User: A lysine on a target helix meets aromatic, acidic and hydroxyl side chains from my 79-residue minibinder. The target is ribosomal protein S18 acetylase RimI from Thermodesulfobacteriota, possibly a single domain of it.

Target sequence: MPGTIKIRTAIREDLSSLADLLEMLFSIEADFCADRKRQLRGLAMLLETNRGCILVAEAGNIVVGMCSGQFMISTAEGGLSVLVEDVVVHKDWQGRGIGRMLMDSIGTYAKDNNASRLQLLADSENIPALNFYKNLGWEPTRLICLRKRHS

Starting binder: PYDLERVLRVAAEIIERARRLGRKHISLVKRENGLLYIVERRGDRFFAYVFTSIGEDVLSISLPVDAELTVENLRARIQ

The predicted pose of the binder on its target:
């Protein structure tokens, strides 16, 4: 097996692997409950949209990481920005630069589509993730995420 | 509303295709007649989920990988 990591756009056959990665991500973050059916639906919708992409990191035909990006119209920028989500590398593959490869690739995707800004939300208590983003040049803002749910 | 028998036939066809591919970890996606079908195999079970075009649940089925793929059997297994 080659030791080379390849970043590529996700395909439909990746759905189960992507859901597995999301379950790992959400089991670490206190803010979400795992719901595989809901995750599969969301991933399928994201795969079909022309307003975004899912990138996967592949090691020898095994999906070992992902991130997603969705275009938003920013009135402040007078153009497009990209919301980055679902950044996860399988625990057994962490510490090998794969997260950086994914983030570099989503940045190239944004640039190729003329988006002037990327943004993401990160758990304020996930210090390793925050340090990772800081080391890649991401900067915090004063804005916070507020949610209202129907229940 | 949806023609339940037709929905179950489409789901059975996708499950049969997944079974023929033989992989223990596989997913297939199909859109037909305004519905989204997602089928995955996890180990020895198939899971099929059907949604409307706007993401509303239509049905979910879980069955053993070796189950009979008739409309009757799938109907009995709707969750």
């Amino acid at each position: 097996m080659p030791g080379t990591i390849k970043i590529r756009t996700a395909i439909r056959e990746d759905l189960s692997s992507l859901a597995d990665l999301l379950e790992m991500l959400f089991s670490i973050e206190a803010d979400f409950c795992a719901d595989r059916k809901r995750q599969l639906r969301g991933l399928a919708m994201l795969l079909e949209t022309n307003r975004g992409c899912i990138l996967v990191a592949e090691a020898g035909n095994i999906v070992v990481g992902m991130c997603s990006g969705q275009f938003m119209i920013s009135t402040a920028e007078g153009g497009l920005s990209v919301l980055v989500e679902d950044v996860v590398v399988h625990k057994d593959w962490q510490g090998r630069g794969i997260g950086r490869m994914l983030m570099d690739s989503i940045g190239t995707y944004a640039k190729d589509n003329n988006a002037s800004r990327l943004q993401l939300l990160a758990d304020s208590e996930n210090i390793p993730a925050l340090n990772f983003y800081k080391n890649l040049g991401w900067e915090p803002t004063r804005l916070i995420c507020l949610r209202k749910r129907h229940s | 509303p949806y023609d339940l028998e037709r929905v179950l036939r489409v789901a059975a066809e996708i499950i049969e295709r997944a079974r023929r591919l033989g992989r223990k970890h596989i997913s297939l996606v199909k859109r037909e007649n305004g519905l989204l079908y997602i089928v995955e195999r996890r180990g020895d079970r198939f899971f099929a989920y059907v949604f409307t075009s706007i993401g509303e649940d239509v049905l979910s089925i879980s069955l053993p990988v070796d189950a009979e793929l008739t409309v009757e059997n799938l109907r009995a297994r709707i969750q």

How do the two fit together?

Advisor: The structures and outcomes here all come from computation, with no experiment behind them. That lysine is target K37, contacted by binder Y49, F51, D57 and S60. The binder lays its strands across the target's helices, placing I38 against target L40 and A44, and pairing E40 with target R36. Binder S27 hydrogen-bonds to the target backbone at R12, E13, L15 and S16.

User: What does S60→T do in the binder's fourth strand?

Advisor: It is predicted to be tolerated, with no real gain, so S60 stays. Threonine keeps the hydrogen bond to target K37 and also rests against that lysine, while binder S27 loses its bond to the backbone of target S16. There seems to be room for an extra methyl group.

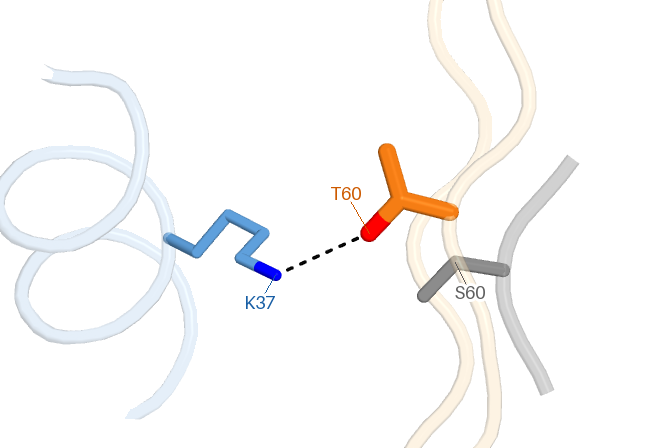
Binder S60→T beside target K37, with the old side chain gray, the new one orange and the target blue. Each close-up shows one of several predicted models, with close polar atoms joined by dashes; a bond that most other predictions lack is treated as absent in the text.

User: And S27→A, in the first strand?

Advisor: Computed binding goes up, making this the best design so far. Alanine gives up serine's hydrogen bonds to the target backbone and sits against target L15 and S16. Binder D57 gains a salt bridge to target R41, though binder R31 loses one to target E48. Perhaps the hydroxyl's bonds do not repay the cost of shedding its water. A27 is carried forward.

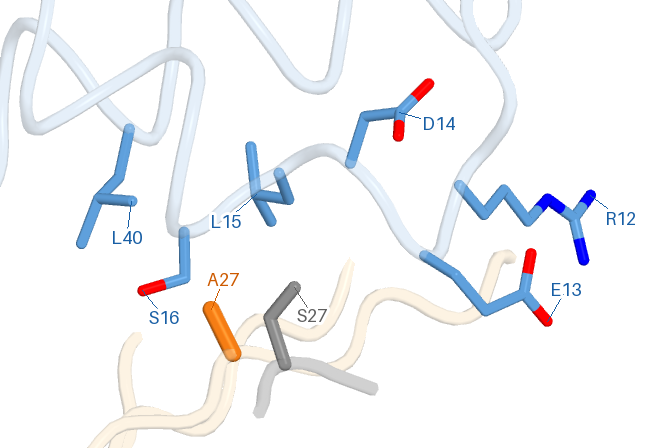
Binder S27→A with target R12 through S16 and L40.

User: What about F51→E/D57→E?

Advisor: The pair is predicted to be severely damaging. In the best design so far, binder F51 lies against target K37 and R41, and loop residue D57 forms salt bridges with both. The mutant cannot be placed reliably on the target, so its contacts are unknown, and this pair alone cannot separate the two mutations.

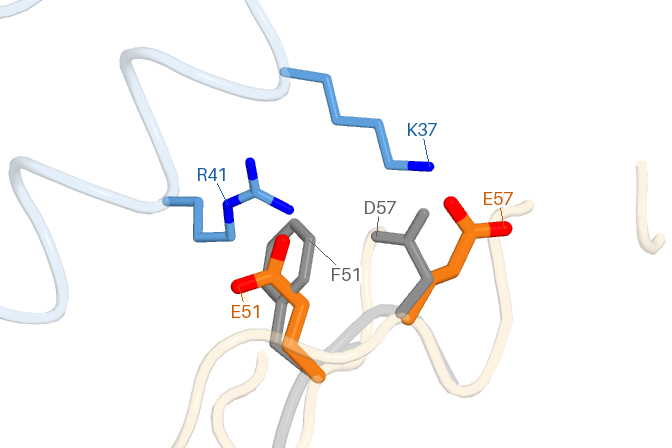
Binder F51→E/D57→E laid onto the earlier design's pose, near target K37 and R41.

User: How does A18→V fare, in the binder's first helix?

Advisor: Computed binding is essentially unchanged, and A18 stays. Neither side chain makes lasting contact with the target, which may explain the indifference, although some contacts elsewhere rearrange.

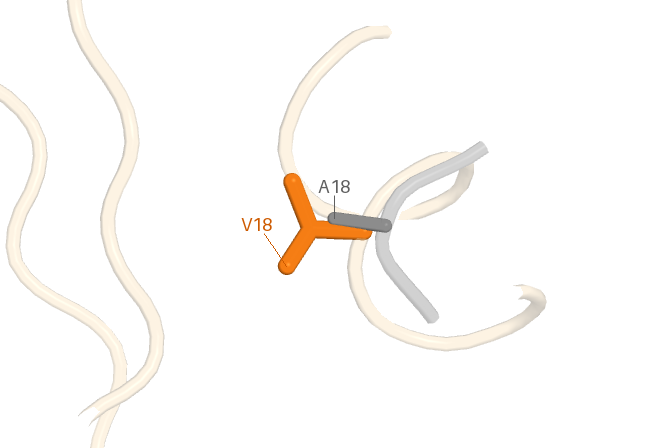
Binder A18→V, with no target residue close enough to draw.

User: What happens with V29→P in the first strand?

Advisor: It is predicted to impair binding. Valine touches target R12 and L15, whereas proline keeps only L15, and binder S60 loses its hydrogen bond to target K37. Proline lacks an amide hydrogen and restricts the backbone, so it probably suits this strand poorly.

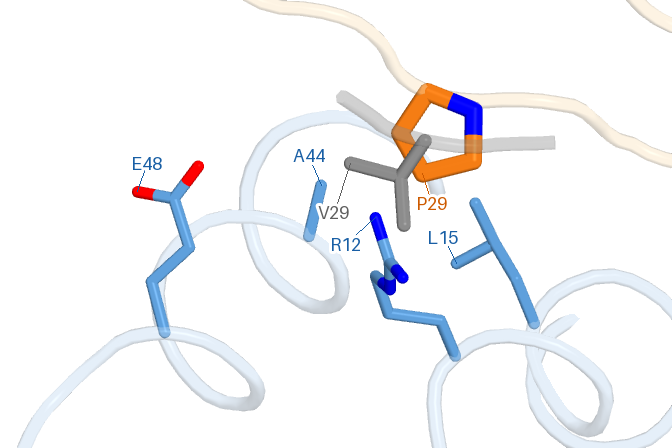
Binder V29→P with target R12, L15, A44 and E48.

User: And F51→Q, in the third strand?

Advisor: Computed binding goes down sharply. With the ring that lies along target K37 and R41 removed, no dependable bound arrangement emerges. Lysine and arginine have long hydrocarbon stems beneath their charges, and these likely favor a broad nonpolar partner over a flexible amide.

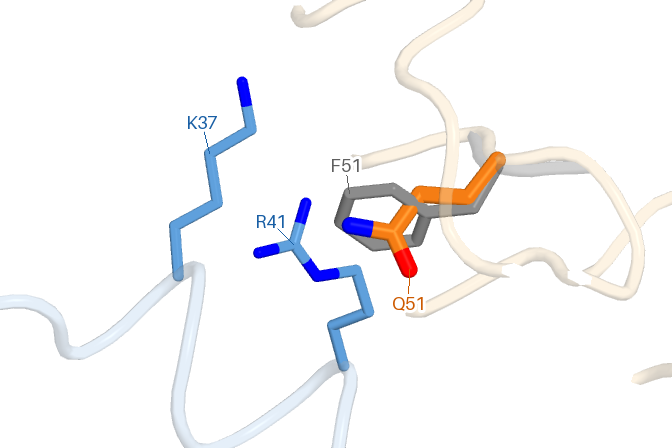
Binder F51→Q superimposed on the earlier design's pose, beside target K37 and R41.

User: What about F51→Y?

Advisor: Tyrosine is predicted to be damaging, though less so than glutamine. Its ring still meets target R41 but leaves K37, and binder D57 loses its salt bridge to that lysine. The added hydroxyl may change how the ring seats, so aromatic character alone seems insufficient.

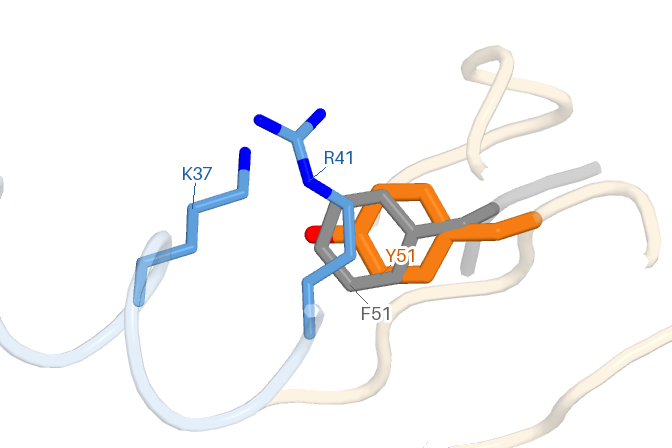
Binder F51→Y with target K37 and R41.

User: How does R42→T/Y49→L do, across the second and third strands?

Advisor: This mutant is predicted to impair binding greatly. Threonine removes a positive charge near target R36 but makes no stable contact. Leucine touches target R41 in place of tyrosine's partners, K37 and L40. Binder F51 and S60 also lose target K37, although binder F47 picks it up. That reshuffling may be costly, but neither mutation can be blamed alone.

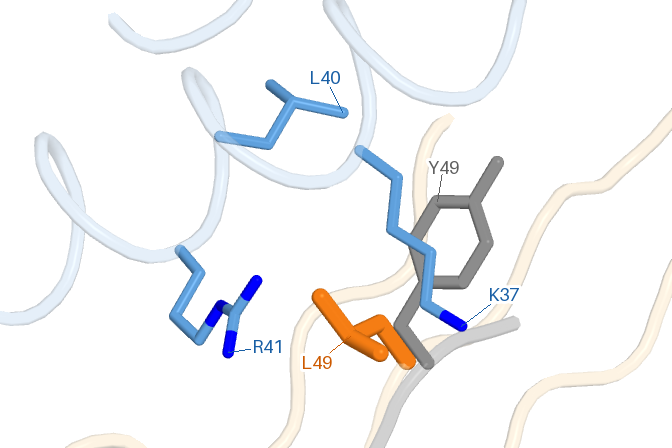
Binder Y49→L with target K37, L40 and R41.

User: What comes of A27→S/K30→R?

Advisor: Computed binding goes down. Serine again hydrogen-bonds to the target backbone at R12, L15 and S16, replacing alanine's packing, while neither residue at binder position 30 engages the target consistently. Given the result for S27→A alone, the restored serine is the likelier cause.

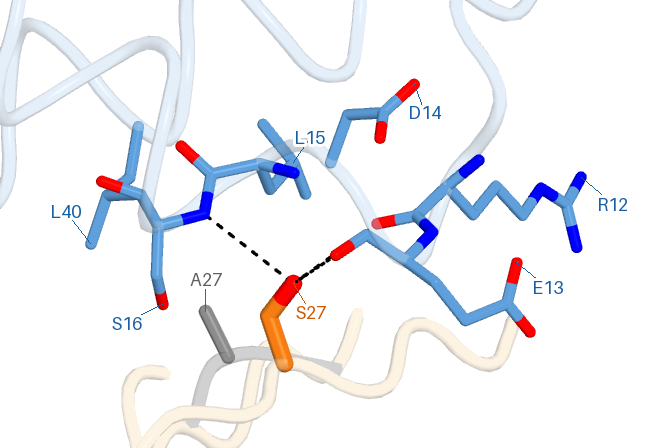
Binder A27→S alongside target R12 through S16 and L40.

User: And L28→F/R42→K?

Advisor: Together they are predicted to be damaging. Binder L28, in the first strand, only grazes target L15, and phenylalanine finds no regular partner. Lysine keeps a positive charge near target R36. Binder A27 and E40 lose their packing with target S16 and L40, respectively, but the contacts do not reveal which mutation is responsible.

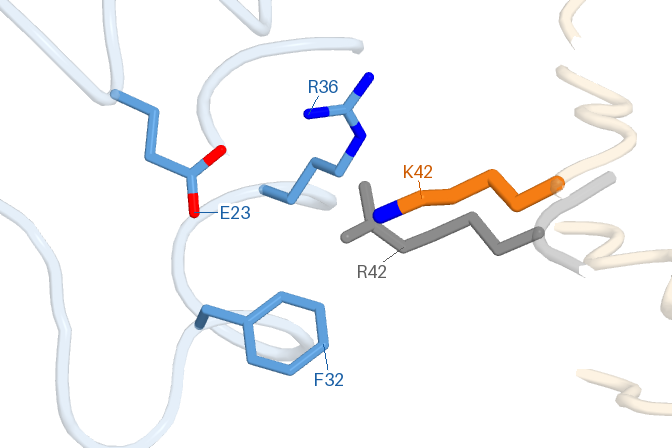
Binder R42→K with target E23, F32 and R36.

User: What does E40→G/G55→I do?

Advisor: Computed binding drops steeply, and the mutant has no trustworthy placement. Beforehand, binder E40 pairs with target R36 and leans on target L40, while the backbone of binder G55 hydrogen-bonds to target R41. Glycine could loosen the second strand, or a branched side chain could strain the loop at position 55; either might contribute.

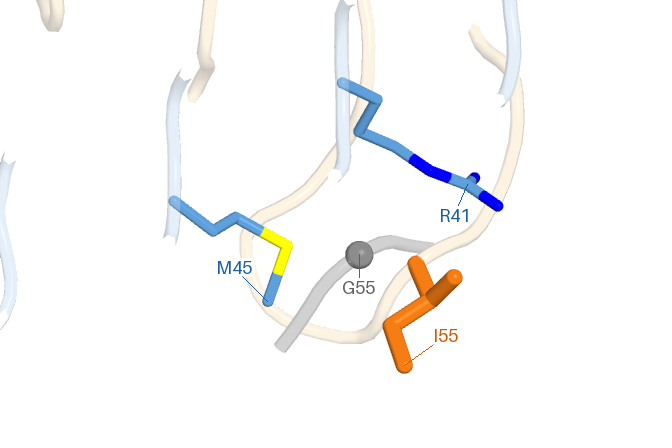
Binder G55→I near target R41 and M45.

User: How about A27→S/I54→L?

Advisor: The combination is predicted to impair binding. Serine recovers its original bonds to the target backbone, while binder D57 loses its salt bridge to target R41. In the binder's loop, leucine loses isoleucine's faint contact with target M45. The result again fits a preference for alanine over serine, though I54→L may contribute.

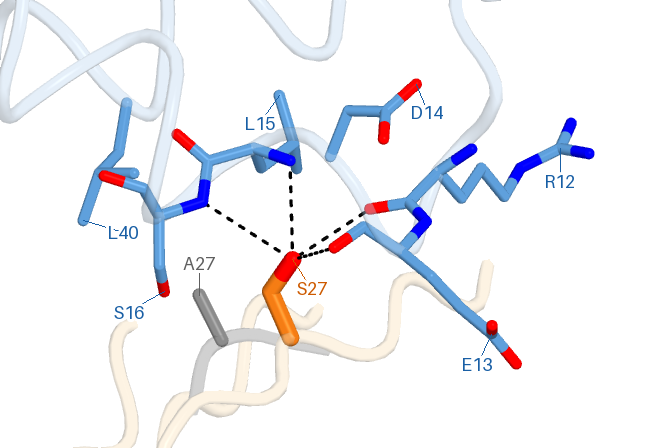
Binder A27→S facing target R12 through S16 and L40.

User: What about L36→E, in the second strand?

Advisor: It is predicted to be tolerated without improving matters, so L36 stays. Leucine's nonpolar contact with target M45 gives way to a salt bridge with target R41. The exchange appears roughly even, suggesting that this position can use more than one kind of chemistry.

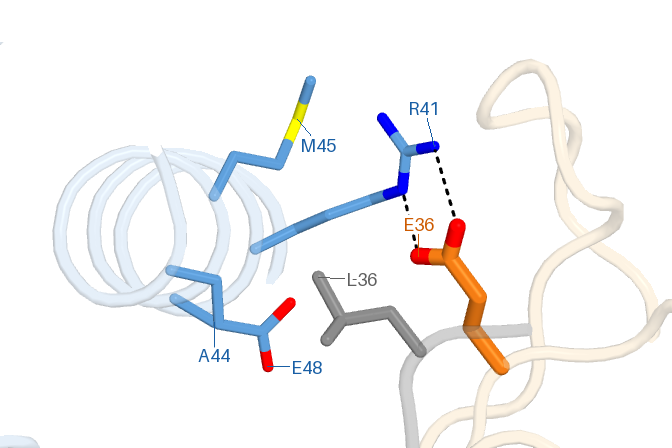
Binder L36→E with target R41, A44, M45 and E48.

User: And S60→W?

Advisor: Tryptophan is predicted to be highly damaging. Serine hydrogen-bonds to target K37, whereas this mutant yields no credible complex to inspect. Since threonine is tolerated, excess bulk, loss of the hydroxyl or both are plausible causes.

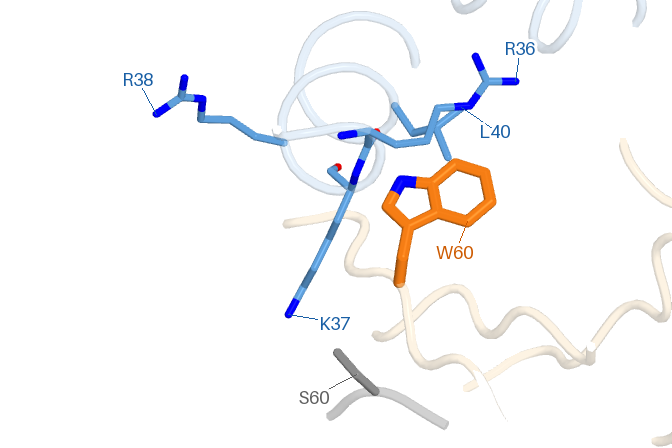
Binder S60→W overlaid on the earlier design's pose, with target R36, K37, R38 and L40.

User: What happens with I38→F in the second strand?

Advisor: Computed binding goes down. Isoleucine sits against target L40 and A44; phenylalanine keeps L40 but leaves A44 and reaches L15 and S16. Binder A27 loses those same two partners, suggesting that the larger ring crowds out a neighbor.

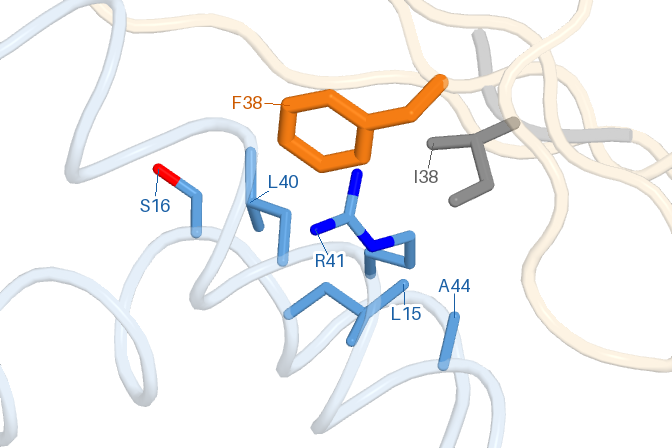
Binder I38→F among target L15, S16, L40, R41 and A44.

User: How does I26→T fare, in the first strand?

Advisor: It is predicted to impair binding. Both side chains merely brush target S16, so the direct contacts do not explain it. Binder A27, V29 and E40 each lose some packing, which may reflect a subtle change in how the sheet sits.

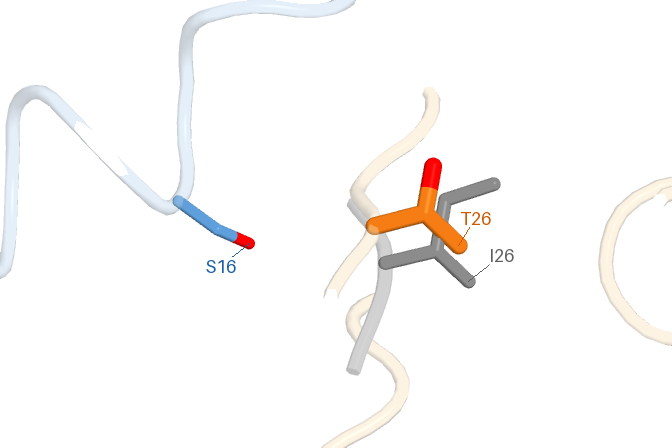
Binder I26→T next to target S16.

User: And I38→V/G55→M?

Advisor: Computed binding falls a long way. The shorter valine hardly reaches target L40 and A44. Methionine preserves the backbone hydrogen bond to target R41 and adds packing with target R41 and M45. Looser contact at binder position 38 or loss of the loop glycine could outweigh those additions, but their effects are not separated.

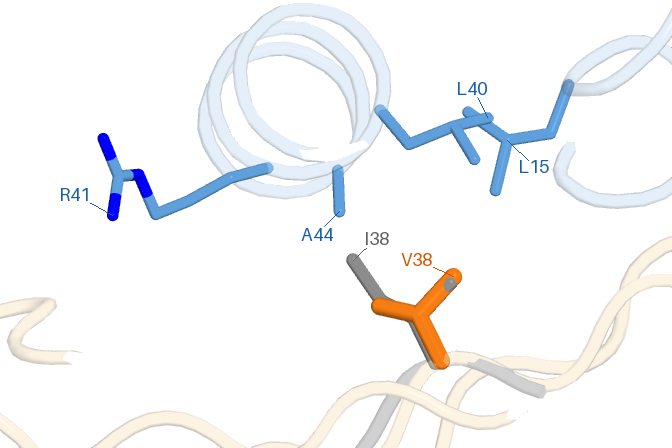
Binder I38→V with target L15, L40, R41 and A44.

User: What about E40→A/R42→K?

Advisor: This pair is predicted to be tolerated, with no advantage, and is not kept. Alanine gives up the salt bridge to target R36 and only skims target L40. Lysine now lies away from target R36, just reaching target D31 and F32. Lost attraction and relieved repulsion may cancel, or the salt bridge may simply matter little.

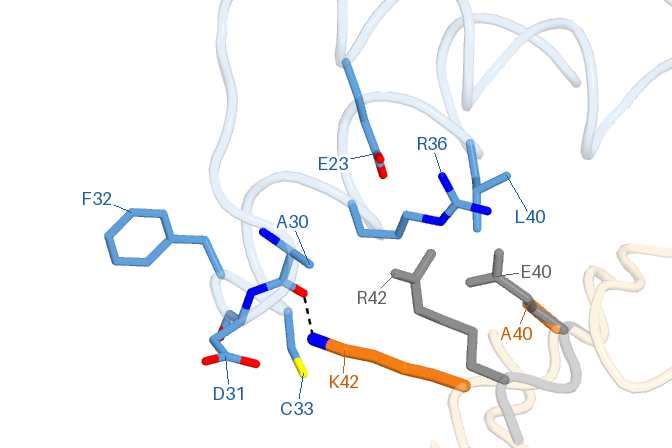
Binder E40→A/R42→K with target residues including D31, F32, R36 and L40.

User: What does L36→W/Y49→D do?

Advisor: It is predicted to be strongly advantageous and becomes the best design so far. Where leucine meets target M45, tryptophan spans target A44, M45 and E48. Aspartate keeps tyrosine's contact with target K37 but loses L40. The binder also shifts: its I26 settles against target E13, L15 and S16, while its A27 leaves the latter two. The broad ring may cover the helix better, and an acid may suit the basic surroundings of target K37, but neither mutation can take sole credit.

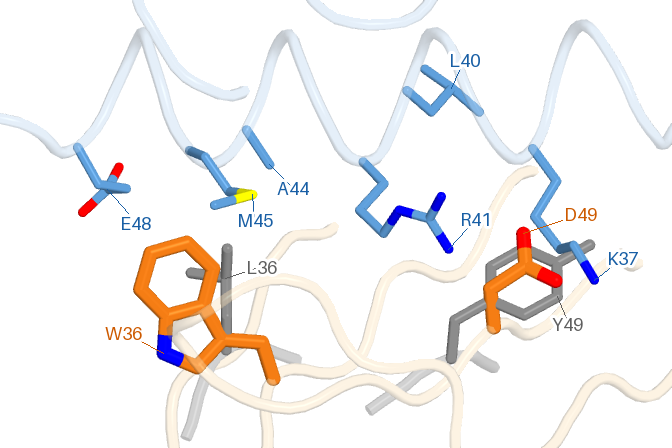
Binder L36→W/Y49→D with target K37, L40, R41, A44, M45 and E48.

User: Which design is best overall?

Advisor: The one carrying S27→A/L36→W/Y49→D. Its predicted binding is far better than the starting design's, and its interface is modelled with confidence.

Final binder: PYDLERVLRVAAEIIERARRLGRKHIALVKRENGLWYIVERRGDRFFADVFTSIGEDVLSISLPVDAELTVENLRARIQ

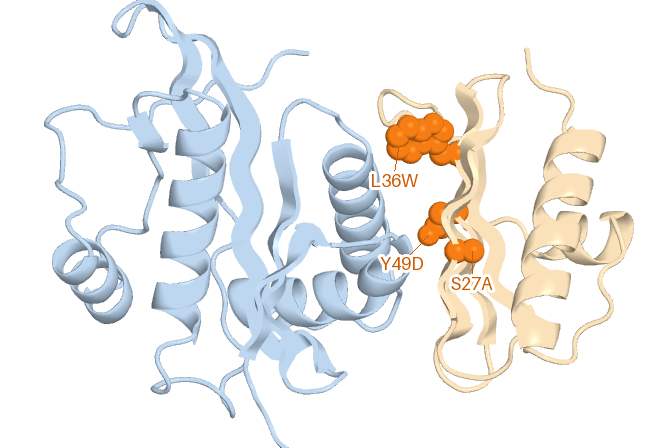
The whole final complex, with the target pale blue, the binder pale orange and the side chains of S27→A/L36→W/Y49→D as orange spheres.

User: So what does this target want from a binder?

Advisor: The predictions favor nonpolar coverage of its helices, supported by polar contacts. In the final complex, binder I26 and L28 cover the region around target L15, binder I38 meets target L40, and binder W36 spreads over target A44, M45 and E48. That large ring is favored together with aspartate at binder position 49, beside target K37.

Around target K37 and R41, the predictions favor phenylalanine at binder position 51 and a small hydroxyl side chain, serine or threonine, at 60. Binder D57, K30 and E40 form salt bridges with target R41, E48 and R36, respectively, though the last appears dispensable alongside R42→K in the earlier pose. At binder position 27, alanine is preferred despite serine's hydrogen bonds.

On the binder, the predictions argue against threonine at 26, proline at 29, phenylalanine at 38, glutamine or tyrosine at 51, and tryptophan at 60. Replacing the loop's G55 with a bulky residue also looks risky, although that evidence comes only from paired mutations.